# Editing a minibinder against an ArnR1-like winged helix-turn-helix protein

The target is an ArnR1-like winged helix-turn-helix domain-containing protein from the TACK group.

Target sequence: MVDAMERRTRYDIYSDILETILRKGVSGITRISYGANLPVDRAKRAVAFLAERCLVKEEEYGGTRGYRLTARGGEFLQALKTVKKYLDSGLEE

Starting binder: QVHRIIRALLIIAFEAFQEADIEQFEEYMRRIRRLLEEIGDDGSEDYKRIIKVFELILRLFQILYDGEDDDEDDDDDERRRRRKRRRQQ

Folding the sequences together gives this model.
């Protein structure tokens, strides 16, 4: 029926969000939505989940709301990328 | 040969992690741990990568599922609060 190979797992989405914040610095929802290729509503929900797990932290600067990557979030991103590299594309012998 | 088996088990454990199937995740991680202890370090790069990935998956689980809100810290929070002078007689 569907060959939606374009669909990311939720962990692919989390990775994209965290990577956007890593590259761009403190980021608001609009930048995260654009950087992770997500509708704003989906970006809000994903960021809320990541914040609940302390992988990002809401930060207010100059009256603007944004999210920064925590040390915990950076560790999660690195570990996730390494595991996925080994398990997904590393069917090497 | 056993490294291929362990890698397949790691894939199953990682999938369980992604599905939030805690019981399955813990079962397969325990099985992987026992196998790694039984075979031991053979000096191969494959073994070193397997150990690293195993530890990273454990860390991913700890980060994601042990990072609960403070509502679950009642015992440790209670001891920290009791260090205050609220208990003076």
């Amino acid at each position: 029926m569907v060959d939606a190979m374009e669909r990311r797992t939720r962990y692919d989405i989390y990775s994209d969000i965290l990577e956007t914040i890593l590259r761009k610095g403190v980021s608001g929802i609009t930048r995260i939505s654009y950087g992770a290729n997500l509708p704003v509503d989906r970006a809000k929900r994903a960021v809320a989940f990541l914040a609940e797990r302390c992988l990002v932290k809401e930060e207010e600067y100059g009256g603007t709301r944004g999210y920064r990557l925590t040390a915990r979030g950076g560790e999660f991103l690195q570990a996730l990328k390494t595991v996925k590299k080994y398990l997904d594309s590393g069917l090497e012998e | 040969q056993v490294h291929r088996i362990i890698r397949a088990l790691l894939i199953i454990a990682f999938e369980a992690f992604q599905e939030a199937d805690i019981e399955q995740f813990e079962e397969y991680m325990r099985r992987i741990r026992r196998l790694l202890e039984e075979i031991g370090d053979d000096g191969s790069e494959d073994y070193k990568r397997i150990i690293k990935v195993f530890e990273l998956i454990l860390r991913l689980f700890q980060i994601l599922y042990d990072g609960e809100d403070d509502d679950e810290d009642d015992d440790d929070d209670e001891r920290r609060r009791r260090r205050k002078r609220r208990r003076q007689q």

All structures and binding outcomes here are model predictions, not experimental measurements.

## Alanine 20 to lysine, aspartate 46 to alanine

In the binder, loop residue Ala20 grazes target Arg10, while Asp46 in helix 3 has no stable target contact. The variant scores level with the starting design, which stays in place. Lys20 brings a positive charge near target Arg10, at no evident net cost.

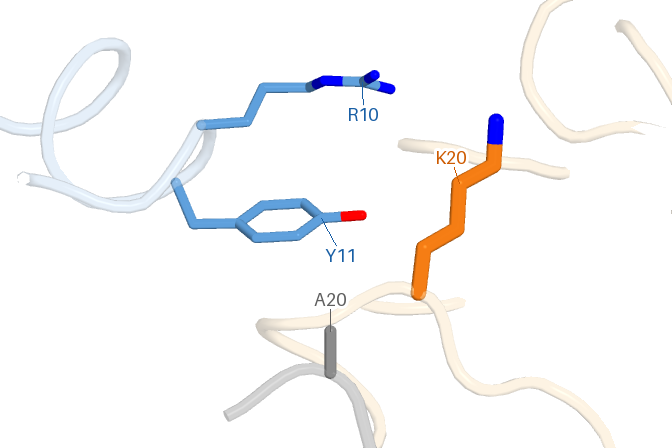
Alanine 20 to lysine near target Arg10 and Tyr11, with the old binder overlaid on the new pose (old side chain gray, new orange, target blue). Throughout, dashed lines are the polar contacts of just the one model drawn; the text counts only contacts that most of the models share.

## Glutamate 19 to leucine, isoleucine 63 to glutamate

Binder Glu19 in helix 1 brushes target Arg10. Ile63 in helix 3 rests against target Leu55, Glu75 and Phe76, and its backbone hydrogen-bonds to target Arg72. This pair scores below the starting design and is dropped. Leu19 only skims target Tyr11. Glu63 forms a salt bridge with target Arg72 but lies near the like-charged Glu75 and loses Leu55. Repulsion and reduced nonpolar packing probably outweigh the bridge.

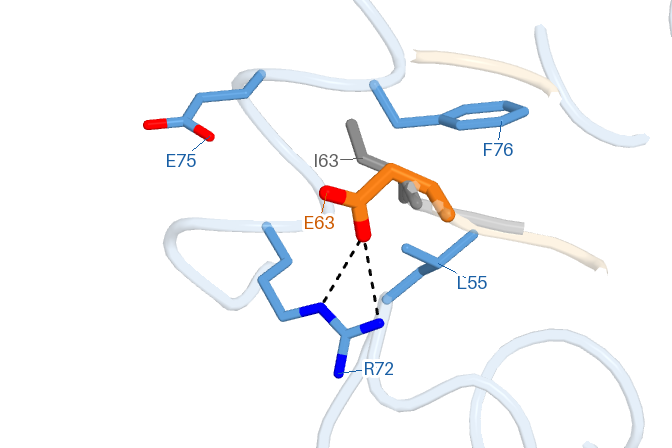
Isoleucine 63 to glutamate, with target Leu55, Arg72, Glu75 and Phe76.

## Arginine 49 to glutamate

Arg49, in binder helix 3, lies against target Tyr86. The variant scores about even with the starting design and is not kept. Glu49 makes no lasting contact, and the pose shifts, rearranging the binder's contacts with target Tyr11. The arginine's packing appears dispensable.

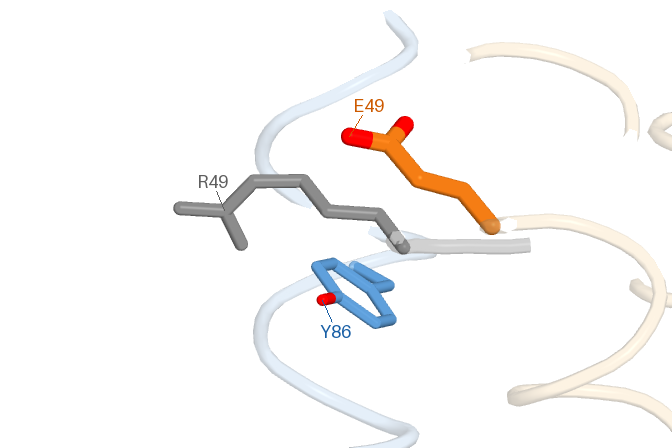
Arginine 49 to glutamate, beside target Tyr86.

## Isoleucine 63 to leucine

Binder Ile63 touches target Leu55, Glu75 and Phe76. With leucine, the variant scores above the starting design and becomes the best design so far. Leu63 keeps the backbone hydrogen bond and trades packing on target Leu55 for Arg72, while binder Arg7 stops leaning on target Tyr86. Moving the side chain's branch point may improve the fit while preserving its nonpolar character.

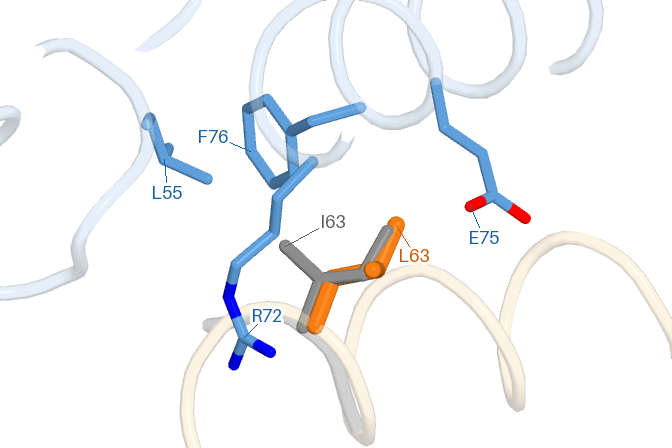
Isoleucine 63 to leucine, among target Leu55, Arg72, Glu75 and Phe76.

## Isoleucine 11 to valine, glutamine 89 to glutamate

Ile11 in binder helix 1 meets target Leu87 and Leu91; the binder's terminal Gln89 has no steady partner. The variant ties with the best design so far, which is retained. Val11 reaches both leucines, so a smaller nonpolar group seems sufficient.

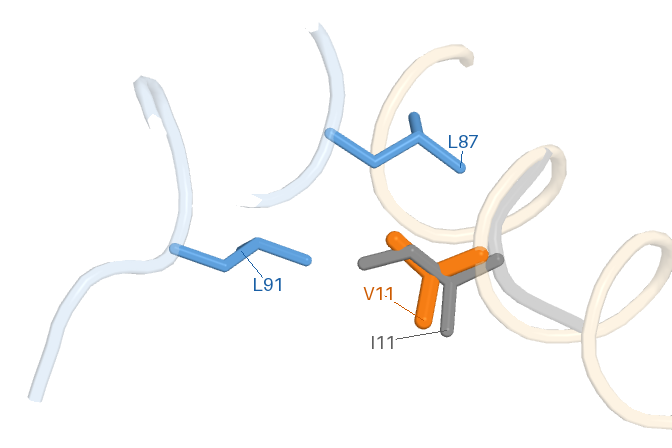
Isoleucine 11 to valine, against target Leu87 and Leu91.

## Arginine 4 to alanine, leucine 63 to glutamine

Binder Arg4 in helix 1 hardly reaches target Glu93, whereas Leu63 nestles against target Arg72, Glu75 and Phe76. The result scores below the best design so far and is discarded. Gln63 hydrogen-bonds to the backbone of target Arg72 but packs only against Phe76, and binder Arg59 loses its salt bridge to target Glu75. Ala4 makes no contact. Polarity at 63 is the likelier cause, though neither edit is isolated.

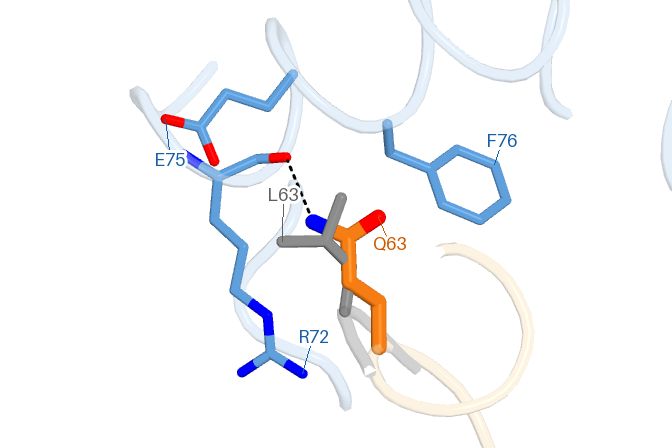
Leucine 63 to glutamine, with target Arg72, Glu75 and Phe76.

## Lysine 52 to glutamate, glutamate 78 to arginine

Neither binder Lys52 in helix 3 nor loop residue Glu78 holds a target contact. Reversing both charges leaves the variant level with the best design so far, and it is set aside. The replacements also find no partner, which likely explains the tie.

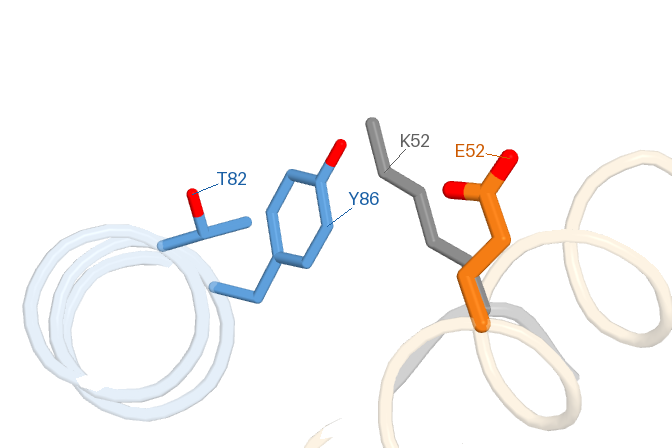
Lysine 52 to glutamate, near target Thr82 and Tyr86.

## Lysine 52 to isoleucine

Binder Lys52, without a stable partner, is now edited alone. The variant scores neither above nor below the best design so far and is not adopted. Ile52 does not engage the target either, so its nonpolar surface seems to go unused.

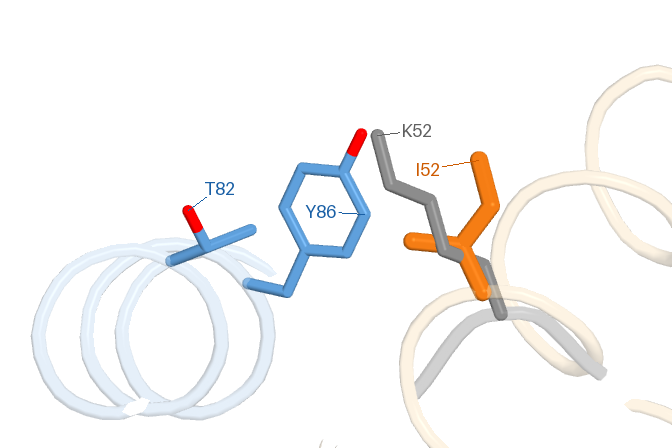
Lysine 52 to isoleucine, near target Thr82 and Tyr86.

## Leucine 63 to glutamate, leucine 64 to aspartate

Binder Leu63 contacts target Arg72, Glu75 and Phe76, and its helix 3 neighbor Leu64 sits against target Tyr11, Phe49, Arg53 and Phe76. The variant scores far below the best design so far and is dropped. No reliable pose is predicted, so new contacts cannot be read. Burying two carboxylates against this aromatic patch would plausibly cost too much in lost hydration.

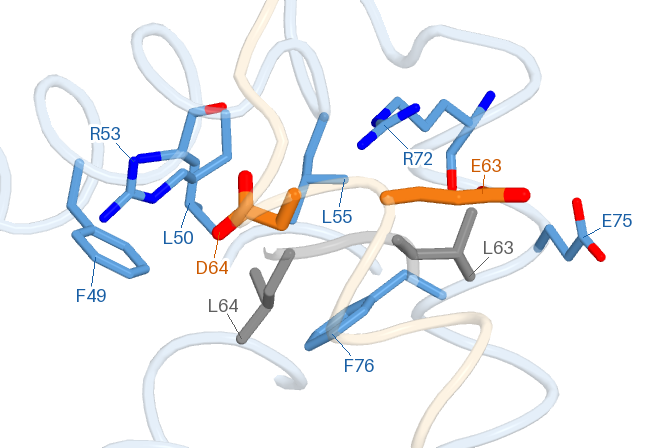
Leucine 63 to glutamate and leucine 64 to aspartate, overlaid on the earlier design's pose near target Phe49, Arg53, Arg72, Glu75 and Phe76.

## Isoleucine 57 to tryptophan, arginine 59 to lysine

In binder helix 3, Ile57 touches target Val83, and Arg59 packs and forms a salt bridge with target Glu75. Together these edits score far below the best design so far and are discarded. Trp57 reaches target Val83 and Leu87, Lys59 loses Glu75, and the pose shifts. Binder Ile11 comes off target Leu87, and binder Phe14 off target Leu80. The bulky indole may displace helix 1, although the lost bridge could contribute.

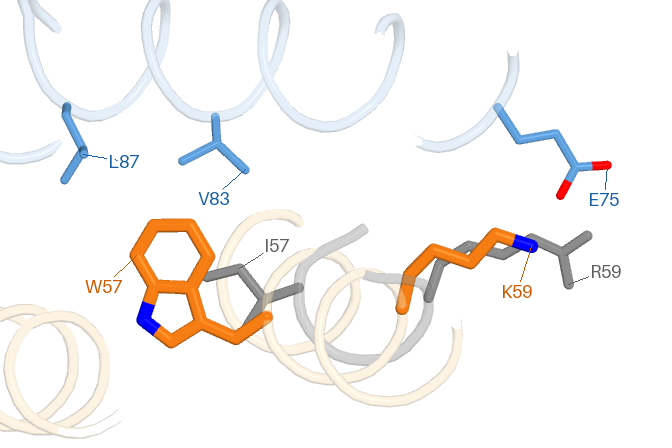
Isoleucine 57 to tryptophan and arginine 59 to lysine, with target Glu75, Val83 and Leu87.

## Lysine 52 to leucine, arginine 86 to glutamine

Binder Lys52 and loop residue Arg86 both lack steady target contacts. The variant roughly matches the best design so far, which stands. Neither replacement engages the target, and a new backbone hydrogen bond from binder Gln62 to target Arg72 brings no apparent benefit.

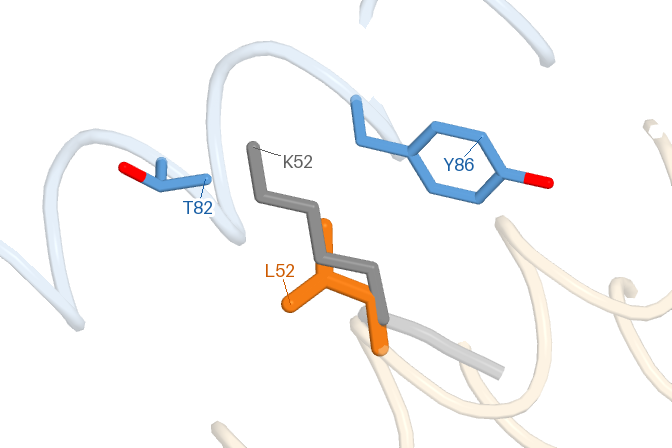
Lysine 52 to leucine, near target Thr82 and Tyr86.

## Leucine 56 to serine, leucine 64 to methionine

Leu56 in binder helix 3 covers target Ala79, Thr82 and Val83, while Leu64 meets target Tyr11, Phe49, Arg53 and Phe76. This variant scores above the best design so far and replaces it, carrying both edits forward. Ser56 gives up target Val83. Met64 keeps all four partners, and its backbone hydrogen-bonds to target Arg53. Binder Lys52 now touches target Thr82, and binder Arg7 regains target Tyr86. Flexible methionine may fit the aromatic rings better, or small serine may let the helix settle; their effects cannot be separated.

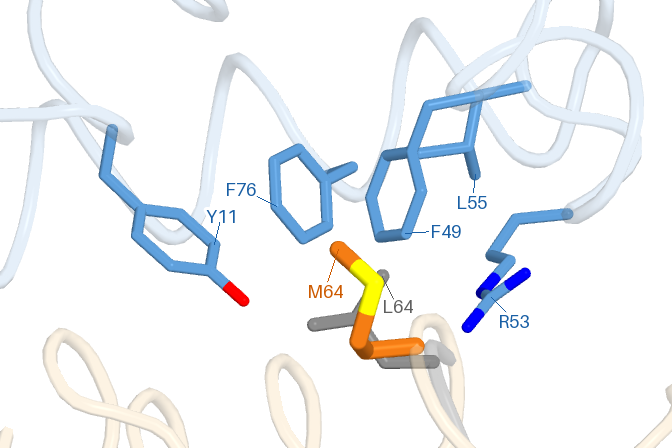
Leucine 64 to methionine, among target Tyr11, Phe49, Arg53, Leu55 and Phe76.

## Arginine 7 to glutamine, phenylalanine 17 to arginine

In binder helix 1, Arg7 lies along target Tyr86 and Leu87 and hydrogen-bonds to their backbone. Phe17 rests on target Tyr11. The variant lands far below the best design so far and is not kept. Gln7 touches only target Leu91, and Arg17 scarcely reaches Tyr11. Either the lost hydrogen bonds or the loss of nonpolar cover on that tyrosine could be responsible.

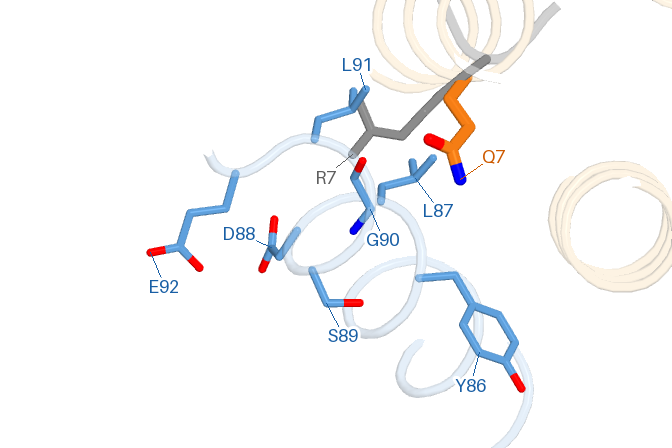
Arginine 7 to glutamine, beside target Tyr86 through Glu92.

## Leucine 60 to valine

Leu60, in binder helix 3, fits against target Phe76, Ala79 and Leu80. Valine scores on a par with the best design so far, so leucine stays. Val60 retains all three partners, suggesting that this nonpolar site tolerates a shorter side chain.

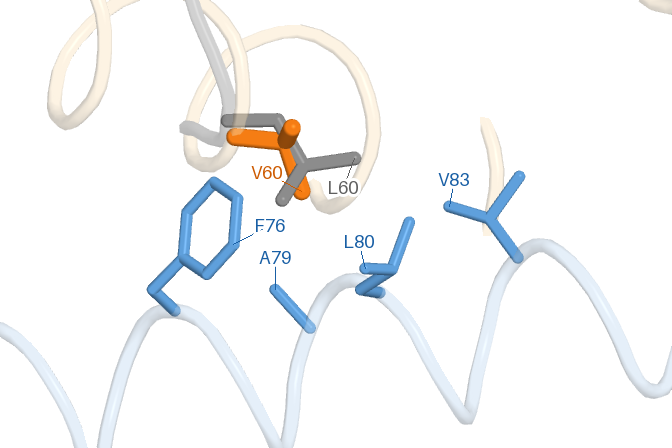
Leucine 60 to valine, with target Phe76, Ala79, Leu80 and Val83.

## Arginine 4 to methionine, arginine 7 to glutamine

Binder Arg4 has no steady contact here, while Arg7 packs and hydrogen-bonds at target Tyr86 and Leu87. The variant scores level with the best design so far and is left behind. Met4 finds no partner, and Gln7 touches target Tyr86 without the hydrogen bonds. Those bonds therefore seem expendable, pointing to binder Arg17 as the likelier cause of the earlier drop.

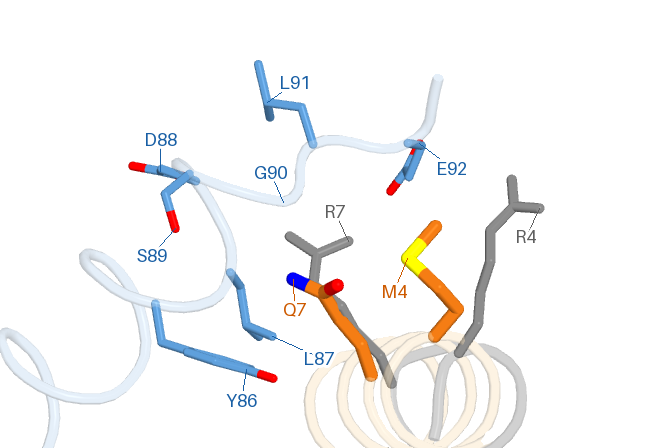
Arginine 4 to methionine and arginine 7 to glutamine, near target Tyr86 through Glu92.

## Phenylalanine 14 to leucine, glutamate 68 to aspartate

Phe14 in binder helix 1 spans target Leu80, Val83 and Leu87; loop residue Glu68 has no stable contact. The pair scores below the best design so far and is dropped. Leu14 reaches only target Val83, and Asp68 remains unengaged. Leucine is probably too small to cover the nonpolar stretch that the ring does.

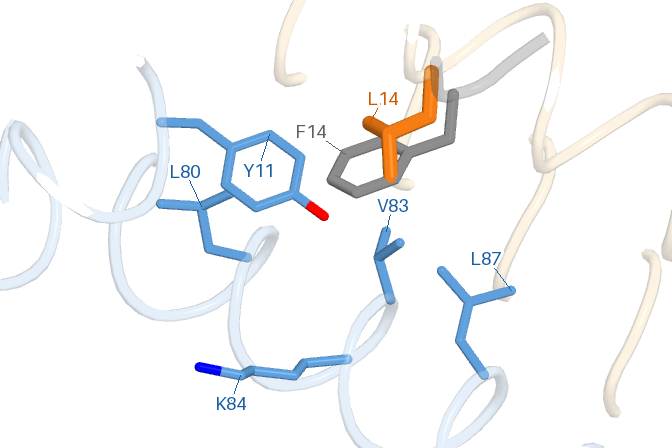
Phenylalanine 14 to leucine, with target Tyr11, Leu80, Val83, Lys84 and Leu87.

## Tyrosine 65 to leucine, aspartate 66 to arginine

Tyr65 ends binder helix 3 and grazes target Tyr11, while the adjacent Asp66 has no steady partner. The variant scores much the same as the best design so far, which remains. Leu65 loses the touch, and Arg66 only brushes target Glu52 and Arg53. Both positions look peripheral.

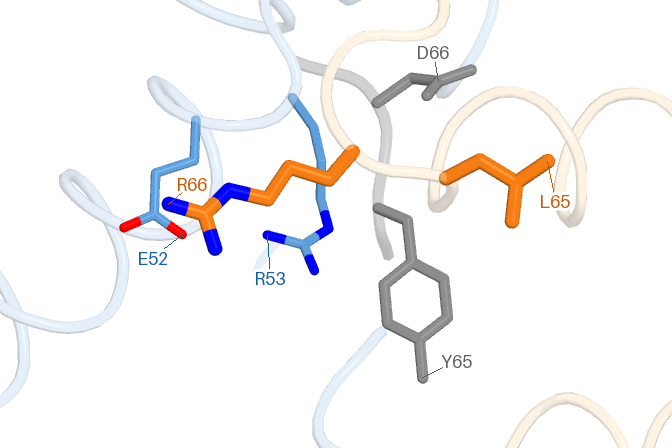
Tyrosine 65 to leucine and aspartate 66 to arginine near target Glu52 and Arg53, with the old binder overlaid on the new pose.

## Isoleucine 57 to lysine, methionine 64 to valine

Binder Ile57 contacts target Val83, and Met64 reaches target Tyr11, Phe49, Arg53 and Phe76. These edits score far below the best design so far and are discarded. Lys57 still touches target Val83 but brings a charge to a nonpolar surface. Val64 keeps the backbone hydrogen bond yet packs only against target Phe76, probably leaving space unfilled. Either could drive the loss.

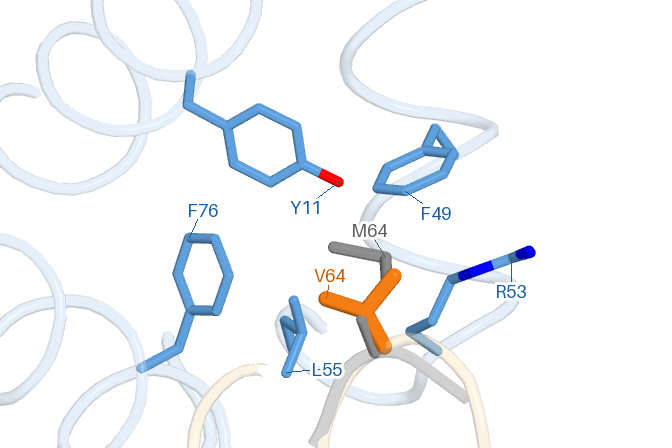
Methionine 64 to valine, with target Tyr11, Phe49, Arg53, Leu55 and Phe76.

## Phenylalanine 17 to leucine, leucine 63 to isoleucine

Binder Phe17 lies on target Tyr11, and Leu63 against target Arg72, Glu75 and Phe76. The variant scores above the best design so far, and both edits are kept. Leu17 maintains the contact with target Tyr11, while Ile63 trades packing on target Arg72 for Leu55. Binder Met64 gains target Tyr14, binder Arg59 meets target Ala79, and binder Gln62 makes a backbone hydrogen bond to target Arg72. Because leucine earlier outscored isoleucine at 63, the gain may come from Leu17 or from altered surroundings; the contacts do not settle it.

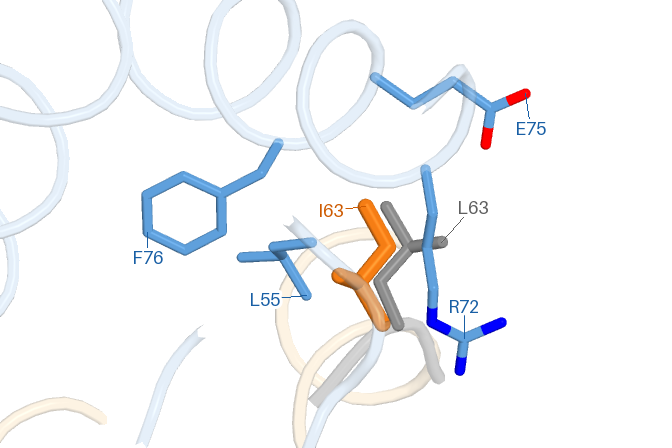
Leucine 63 to isoleucine, among target Leu55, Arg72, Glu75 and Phe76.

## The resulting design

This last variant is the overall best, scoring far above the start with a confidently predicted interface. It carries Leu17, Ser56 and Met64, with position 63 back at isoleucine.

Final binder: QVHRIIRALLIIAFEALQEADIEQFEEYMRRIRRLLEEIGDDGSEDYKRIIKVFESILRLFQIMYDGEDDDEDDDDDERRRRRKRRRQQ

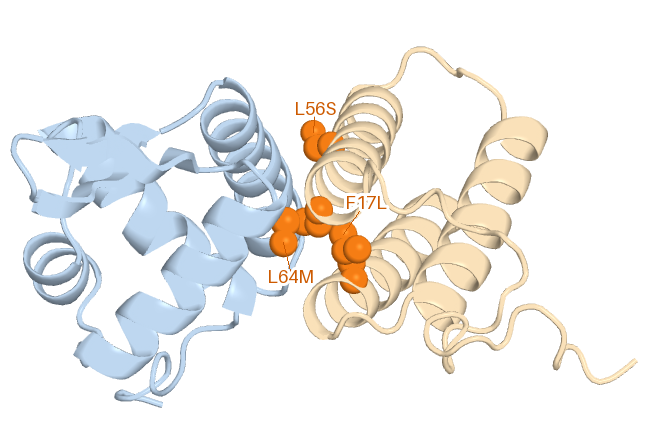
The whole final complex, with the target pale blue, the binder pale orange and side chains that differ from the start as orange spheres.

## What this target wants from a binder

The predictions favor nonpolar packing from binder helices 1 and 3. In helix 1, they favor a broad ring at 14 across target Leu80, Val83 and Leu87, isoleucine or valine at 11, and leucine or phenylalanine at 17 against target Tyr11.

In helix 3, they favor isoleucine at 57 against target Val83, and leucine or valine at 60 and leucine or isoleucine at 63 around target Phe76. Position 64 suits a long nonpolar side chain, such as methionine, reaching target Tyr11, Phe49 and Phe76. Serine is accommodated at 56, at least alongside Met64. Binder positions 7, 49, 52, 65 and 66 appear more permissive.

The predictions argue against charge at binder positions 17, 57, 63 and 64, glutamine at 63, tryptophan at 57, and shrinking 14 or 64. Each of these warnings is an inference from paired edits.